Mutating a nanobody against a Dokdonella repeat protein

A lone arginine sits among aspartates in a loop at the edge of this binding site, beside strands that carry more acidic side chains. The target is a putative repeat protein of the TIGR01451 family from Dokdonella, possibly just one domain of it. The binder is a nanobody, numbered sequentially along its chain.

Target sequence: MERIDRFRRGATGALLLASLVAARLAAAGTPAALTITIDDARDFARLGGFLDYTVTLANAGGVDATGVVLANAFPPQLDPAYTTWVCLPSGVGATCTESGSGPLEDANLSIPVGNSLTWLVHAPVRVDATGESVDNAVSATWNSTTVNALDSDALVIFREGFDTPYGDGS

Starting nanobody: QVQLVESGGGLVQAEGSLRLSCLVSGDIPTFSSMGWYRQAPGKQREFVARIKQSGYTYYADSVRGRFTISKDNSKKTLYLQMGSLQPEDTAVYYCRLKGYSDYWGQGTQVTVSS

Predicted complex (target, then binder):
């Protein structure tokens, strides 16, 4: 858990000092504001199949987050031409682009304290994909601080063995 | 500079139980999952169990129902509870952390006698 210790420069008054003292006392144990996760509830990615990711960006800090940028290092094994997503804010004041296509990205996000944004991403796996795994990484940047998450699925063409007549060893 | 150190291996009789631990230390990178792999003499290393950051778990068919993977984030420790052990489970067991790169421990020996 990272702590953010901010020093305010400039004007100081009794009301400003009381506000800063209260914020510092409340923030003495306040963690970094944002957390991000990505998961698709799967262990494997099949050629020609699809992955459905849930990406969650939550504000567990003590200050409303605005101007947040979401970025996605979109894996080359996924087909951006047929990738779609929707954003589900947790409540009033949490804002995002409602939906989009292609790699997940958005900017100027607003996430009030205790709120979250959830993206549901549908991403087809290319039939010609290569490599050992599909590594999907997302990041969110607020006030020059970046949080990251990674989901990795093993890439499979066909899982079948003589000891598993059903094929896929799910 | 992440480091993985396995412990808890040893000799156990068939039908017995062992609990393996993997302590994670150093600068922990962004990662997707941790898991256990094993290698018996003369065989290729094989997947045993994996736990994703989300908490979802996955098992090889040969161990499903007998082994349980879990983690304790506060202790930075991955566990493998192994029950109903058979001689075929004899192997060196390795802890893996899967990030952008793979990180492996040195392994711990498990020997199951009949």
């Amino acid at each position: 858990m990272e702590r953010i210790d901010r020093f305010r420069r400039g004007a100081t008054g009794a009301l400003l000092l009381a506000s800063l003292v209260a914020a510092r006392l409340a923030a003495a144990g306040t963690p970094a504001a944002l957390t991000i996760t990505i998961d698709d509830a799967r262990d494997f990615a099949r050629l020609g199949g699809f992955l459905d990711y849930t990406v969650t960006l939550a504000n567990a800090g003590g200050v409303d987050a605005t101007g947040v940028v979401l970025a996605n290092a979109f894996p080359p094994q996924l087909d951006p031409a047929y990738t779609t997503w929707v954003c589900l804010p947790s409540g009033v004041g949490a804002t995002c682009t409602e939906s989009g296509s292609g790699p997940l990205e958005d900017a100027n996000l607003s996430i009030p304290v205790g709120n979250s944004l959830t993206w549901l991403v549908h991403a087809p796996v290319r039939v010609d994909a290569t490599g050992e795994s599909v590594d999907n990484a997302v990041s969110a940047t607020w006030n020059s601080t970046t949080v990251n998450a990674l989901d990795s699925d093993a890439l499979v063409i066909f899982r079948e063995g003589f000891d598993t007549p059903y094929g896929d060893g799910s | 500079q992440v480091q993985l150190v396995e412990s808890g291996g040893g000799l156990v009789q068939a039908e017995g139980s062992l609990r393996l631990s993997c302590l994670v230390s150093g600068d922990i990178p962004t990662f997707s999952s941790m898991g256990w792999y094993r290698q018996a003499p003369g065989k290729q290393r094989e997947f045993v169990a994996r736990i994703k950051q989300s908490g979802y778990t996955y098992y090889a068919d040969s161990v499903r129902g007998r082994f349980t993977i879990s983690k304790d984030n506060s202790k930075k420790t991955l566990y493998l509870q192994m029950g109903s052990l058979q001689p075929e489970d004899t192997a060196v067991y390795y802890c893996r952390l899967k990030g952008y790169s793979d990180y492996w421990g040195q392994g711990t020996q498990v020997t199951v006698s009949s």

All structures and binding changes here come from computer prediction, not measurement. Each trial mutates the working design, the best so far, and is compared with it.

1. How should S32->N + K52->F be categorised: affinity-enhancing, affinity-reducing or affinity-neutral? Binder S32 rests against target L150, D151 and S152, hydrogen-bonding to the S152 backbone. Binder K52 forms salt bridges with target D40, D151 and D153 and hydrogen-bonds to the backbones of R42 and S152. Prediction: strongly affinity-reducing. No reliable pose emerges. Phenylalanine cannot replace a positive charge among aspartates, a likely cause, though N32 may contribute.

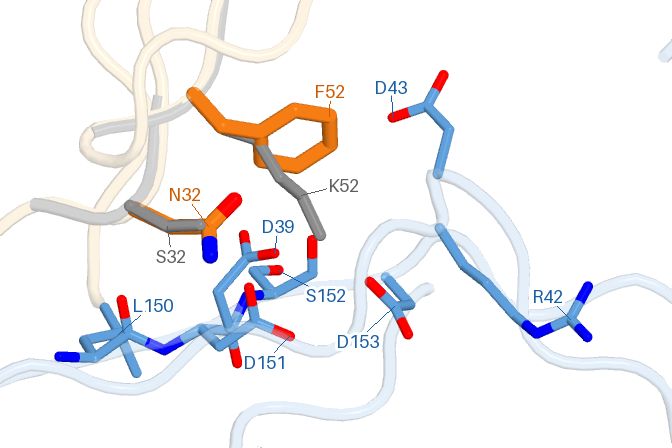
K52->F + S32->N overlaid on the earlier pose near target R42, D151, S152 and D153, with old side chains gray, new ones orange and target residues blue. Dashes in these pictures mark polar contacts in a single prediction; some don't hold up in repeat predictions, and the text doesn't count them.

2. Is K52->Y + K98->R + Y100->F a good or bad idea for binding? Binder K52 holds its aspartate cluster, K98 pairs with target D135 and touches S152, and Y100 lies against target A137 and L150. Prediction: a bad idea; binding drops sharply. The model cannot place the nanobody with confidence. The other two mutations are conservative, so suspicion again falls on the lost charge at 52.

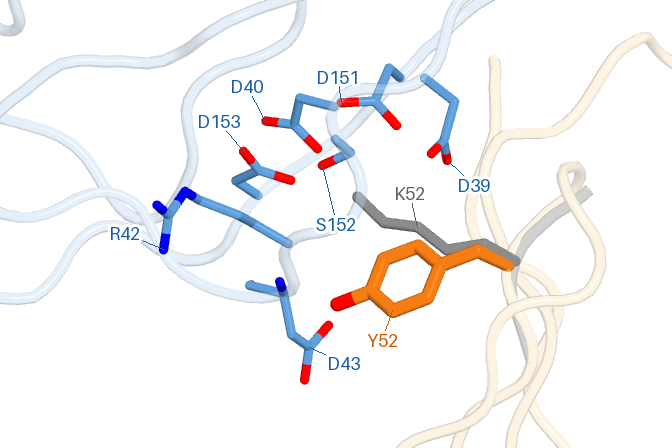
K52->Y overlaid on the earlier pose among target D40, R42, D151 and D153.

3. Is complex formation favoured or disfavoured by S54->P + Y58->L? Binder S54 touches and hydrogen-bonds to target D39. Binder Y58 lies along target R42 and D43, hydrogen-bonding to the R42 backbone. Prediction: heavily disfavoured. The docking becomes uncertain. Proline removes a hydroxyl and constrains the CDR2 backbone, which could explain this, but leucine's share is unknown.

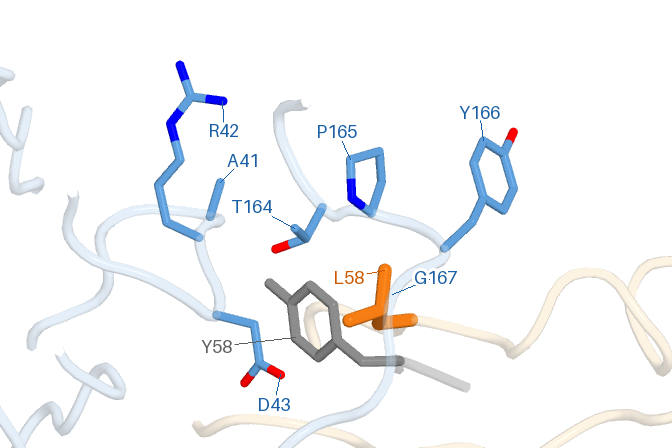
Y58->L beside target A41, R42, D43 and Y166.

4. What is the net effect on binding of F31->Y + Y56->S? Binder F31 only grazes target L150, while Y56 sits against target D39 and A41. Prediction: a net gain. Y31 still just brushes L150, and S56 has no lasting contact, so the contacts do not explain the gain. Both mutations enter the working design.

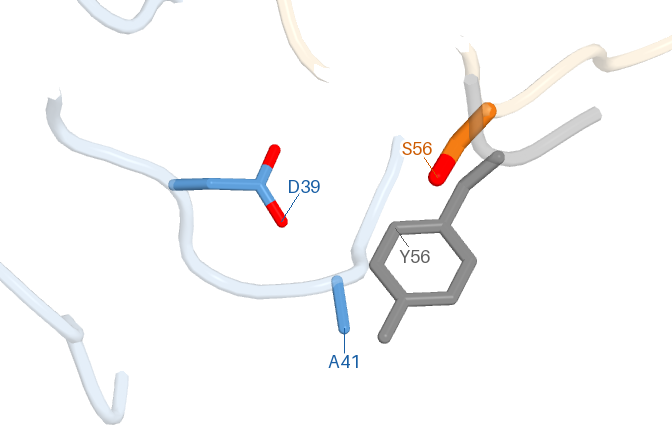
Y56->S near target D39 and A41.

5. Does T30->I + S32->A enhance affinity, reduce it or leave it alone? Binder T30 leans on target N148 and A149, and S32 on L150 through S152, with its backbone hydrogen bond. Prediction: it reduces affinity greatly. No dependable pose is found. Two CDR1 hydroxyls disappear together, and neither mutation can be blamed individually.

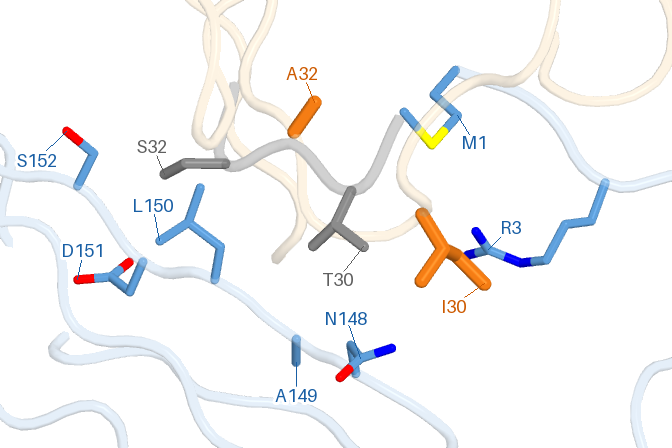
T30->I + S32->A overlaid on the earlier pose along target N148 through S152.

6. How about I28->Y + P29->I: good or bad for binding? Neither binder residue touches the target consistently. Prediction: bad; binding falls a long way. The complex has no convincing arrangement. With no direct contact to lose, the cause may be a change in CDR1's shape once its proline goes and its neighbour grows.

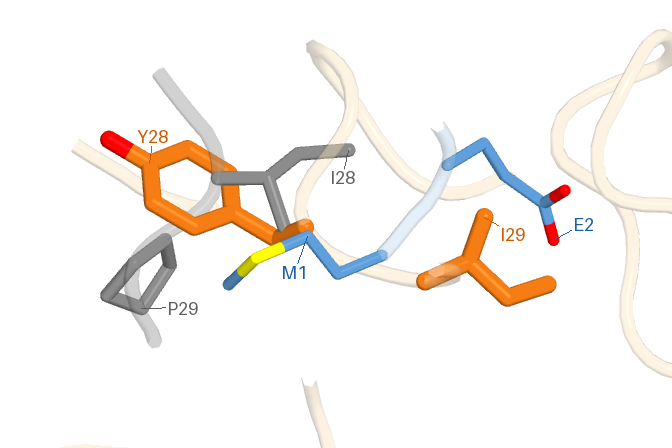
I28->Y + P29->I overlaid on the earlier pose near target M1 and E2.

7. Does T30->H + S32->F + Y58->I favour or disfavour the complex? Binder T30 and S32 line the target strand from N148 to S152, and Y58 rests on target R42 and D43. Prediction: it strongly disfavours it. The pose is unresolved. Position 32 lies close against the strand, so phenylalanine may be too large there, although the other mutations could matter too.

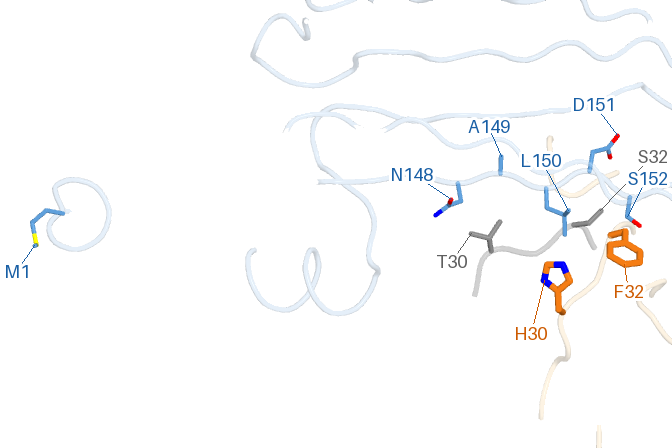
S32->F + T30->H beside target N148 through S152.

8. Where does binding end up with I28->V + S32->A + Y58->G? Binder I28 has no regular target contact, S32 touches and hydrogen-bonds to the target strand, and Y58 covers target R42 and D43. Prediction: a net gain. The pose shifts, with A32 against L150 and D151, and V28 and G58 without steady partners. Binder K52 gains a salt bridge to target D39 but loses its bonds to D153 and the S152 backbone. Binder S56 now hydrogen-bonds to D39, while K98 loses D135. Smaller side chains may let CDR2 settle toward D39. All three mutations are kept, showing that alanine at 32 is acceptable in this combination.

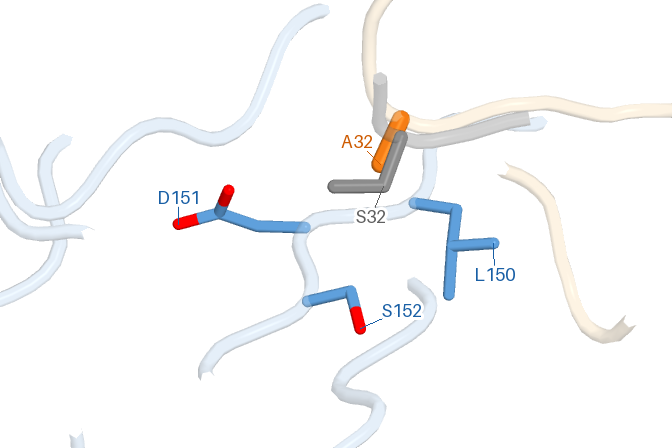
S32->A against target L150, D151 and S152.

9. Is K52->D + S56->G affinity-enhancing, affinity-reducing or neutral? Binder K52 now bridges target D39, D40 and D151 and bonds to the R42 backbone, while S56 hydrogen-bonds to D39. Prediction: severely affinity-reducing. No trustworthy pose remains. Aspartate at 52 would face three like charges, making repulsion the likely cause, and glycine also gives up a hydrogen bond.

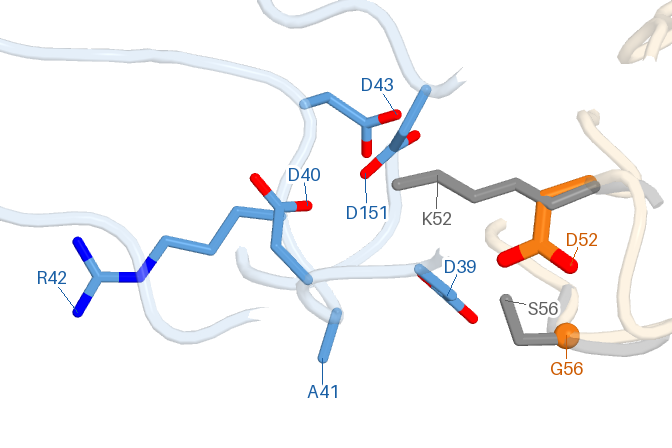
K52->D + S56->G overlaid on the earlier pose near target D39, D40, R42 and D151.

10. Good idea or bad idea for binding: R50->H + Y100->K? Binder R50 forms a salt bridge with target D43, and Y100 lies on target D135 and L150. Prediction: a bad idea; binding drops. The nanobody takes a different pose, where H50 touches and hydrogen-bonds to D43 and K100 finds no stable partner. Trading a salt bridge for a hydrogen bond and losing the ring's packing may both cost something.

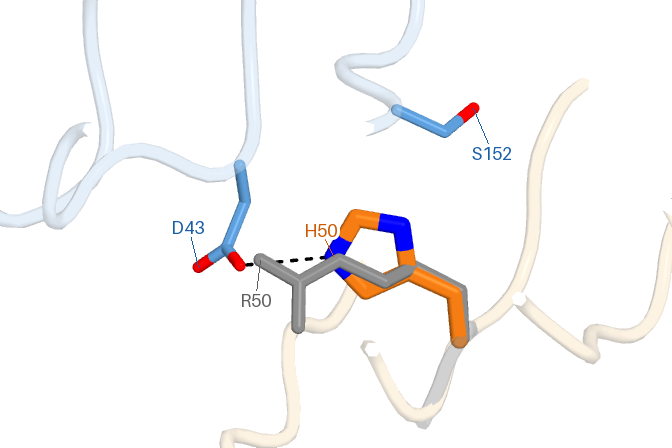
R50->H near target D43 and S152, with the old binder laid onto the new pose.

11. Is the complex favoured or disfavoured by A32->L + Y59->A? Binder A32 nestles against target L150 and D151, and Y59 skims target Y166. Prediction: strongly disfavoured. The model settles on no clear pose. Leucine probably crowds the strand, as asparagine and phenylalanine may have done, but removing the ring at 59 could contribute.

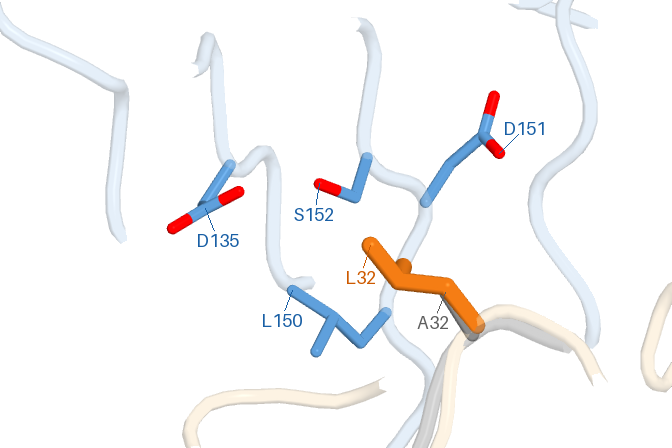
A32->L overlaid on the earlier pose near target D135, L150, D151 and S152.

12. What does T30->F + Y59->V do to binding overall? Binder T30 now only brushes target N148, A149 and L150, and Y59 just reaches target Y166. Prediction: essentially no net effect. F30 packs against those three strand residues and A137, V59 still grazes Y166, and binder K98 regains target D135 and S152. Why these added contacts bring no predicted benefit is unclear. The working design stays unchanged.

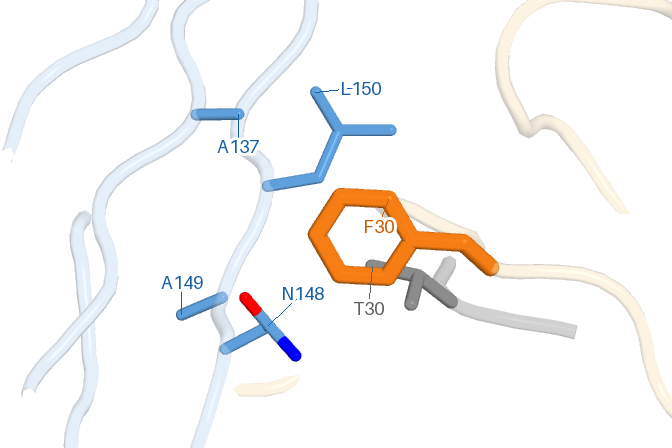
T30->F beside target A137, N148, A149 and L150.

13. Which category fits T57->I + D102->Y: enhancing, reducing or neutral? Neither binder residue has a persistent target contact. Prediction: affinity-enhancing. I57 still has none, and Y102 lightly touches target E132 and G169. Binder K98 recovers its salt bridge to D135, hydrogen-bonds to S133 and packs against S152. Removing a negative charge near this acidic surface may ease repulsion and free K98 to engage it, though the two mutations are not tested separately. Both join the working design.

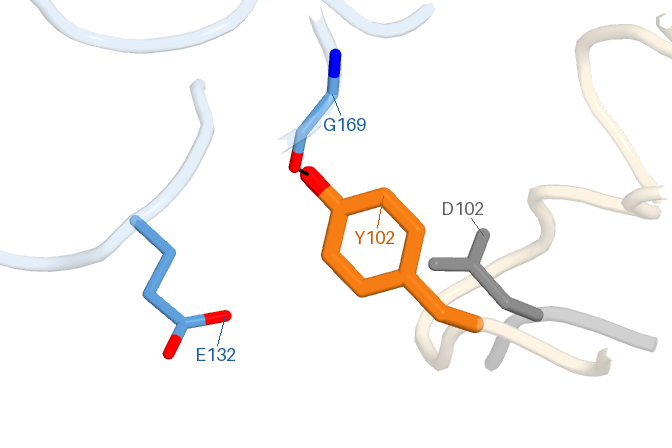
D102->Y near target E132 and G169.

14. Would S54->T + Y100->R be a good or bad move for binding? Binder S54 touches and hydrogen-bonds to target D39, and Y100 rests on target D135 and L150. Prediction: a bad move; binding drops steeply. No credible pose results. Threonine keeps a hydroxyl but its methyl may not fit, and arginine, like lysine earlier, may be a poor substitute for the ring against L150.

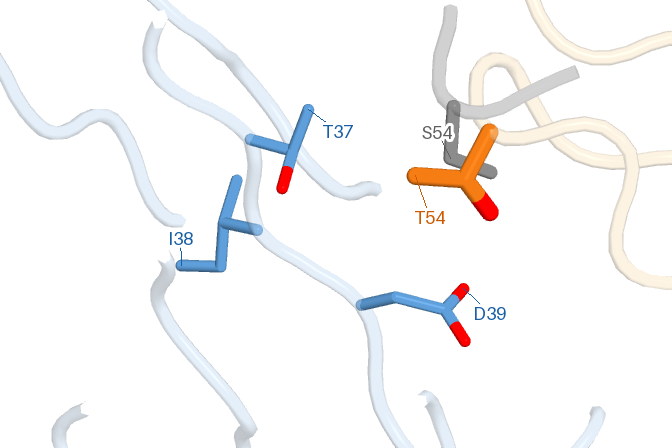
S54->T beside target T37, I38 and D39.

15. Is complex formation helped or hindered by I57->L + G58->Y + Y102->W? Binder I57 and G58 make no steady target contact, and Y102 brushes target E132 and G169. Prediction: hindered. Y58 recovers its packing on R42 and D43 and its bond to the R42 backbone, L57 has no partner, and W102 grazes only E132. Binder T30 gains target N148 and K52 regains D153, but K98 loses its hydrogen bond to S133. The restored ring may pull the interface toward its earlier arrangement, though the contacts give no clear explanation.

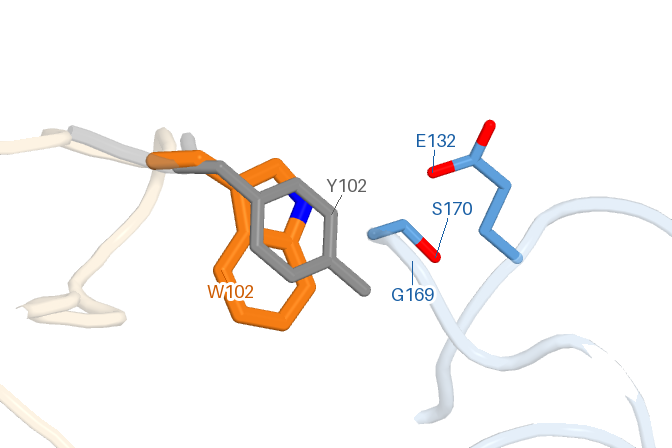
Y102->W near target E132, G169 and S170.

16. What is the net result for binding of Y31->G + Y59->F? Binder Y31 makes marginal contact with target L150, and Y59 now has no consistent partner. Prediction: a large net loss. G31 and F59 keep much the same contacts, but the pose shifts. Binder A32 loses target L150, D151 and S152, while R50 gains packing on D43 and K52 on D151. The ring at 31 may support CDR1 from within, holding position 32 against the strand.

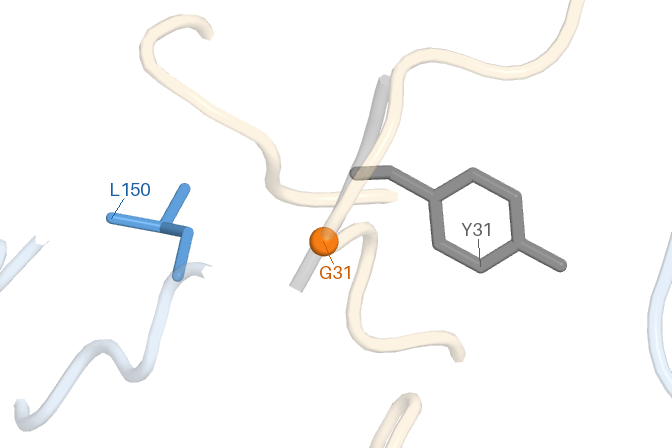
Y31->G near target L150, with the old binder laid onto the new pose.

The best design comes from trial 13 and carries I28->V + F31->Y + S32->A + Y56->S + T57->I + Y58->G + D102->Y. It is predicted to bind far better than the start, with a confidently modelled interface.

Final nanobody: QVQLVESGGGLVQAEGSLRLSCLVSGDVPTYASMGWYRQAPGKQREFVARIKQSGSIGYADSVRGRFTISKDNSKKTLYLQMGSLQPEDTAVYYCRLKGYSYYWGQGTQVTVSS

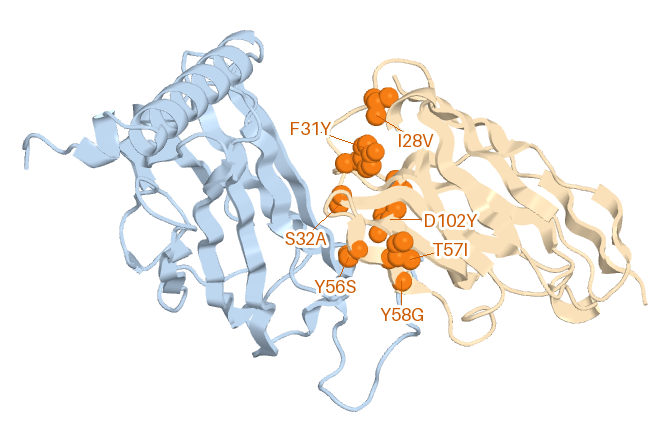
The final complex, with the target pale blue, the binder pale orange and side chains that differ from the start as orange spheres.

What does this target want from a binder? The predictions favour positive charges placed against its aspartates: binder K52 at target D39, D40 and D151, R50 at D43, and K98 at D135, with hydrogen bonds to S133 and S152. They favour serines at binder 54 and 56 for target D39, a small residue at 32 against L150 through S152, and an aromatic ring at 100 over D135 and L150. Framework F47 adds packing on target Y166. Away from the main contacts, the preferred design has a ring at 31, glycine at 58 and no acid at 102.

The predictions disfavour replacing K52, enlarging position 32, putting a positive charge at 100, altering S54 and disturbing the CDR1 proline or the ring at 31. Every trial combines mutations, so these preferences are inferences, best supported where they recur, as at 52 and 32.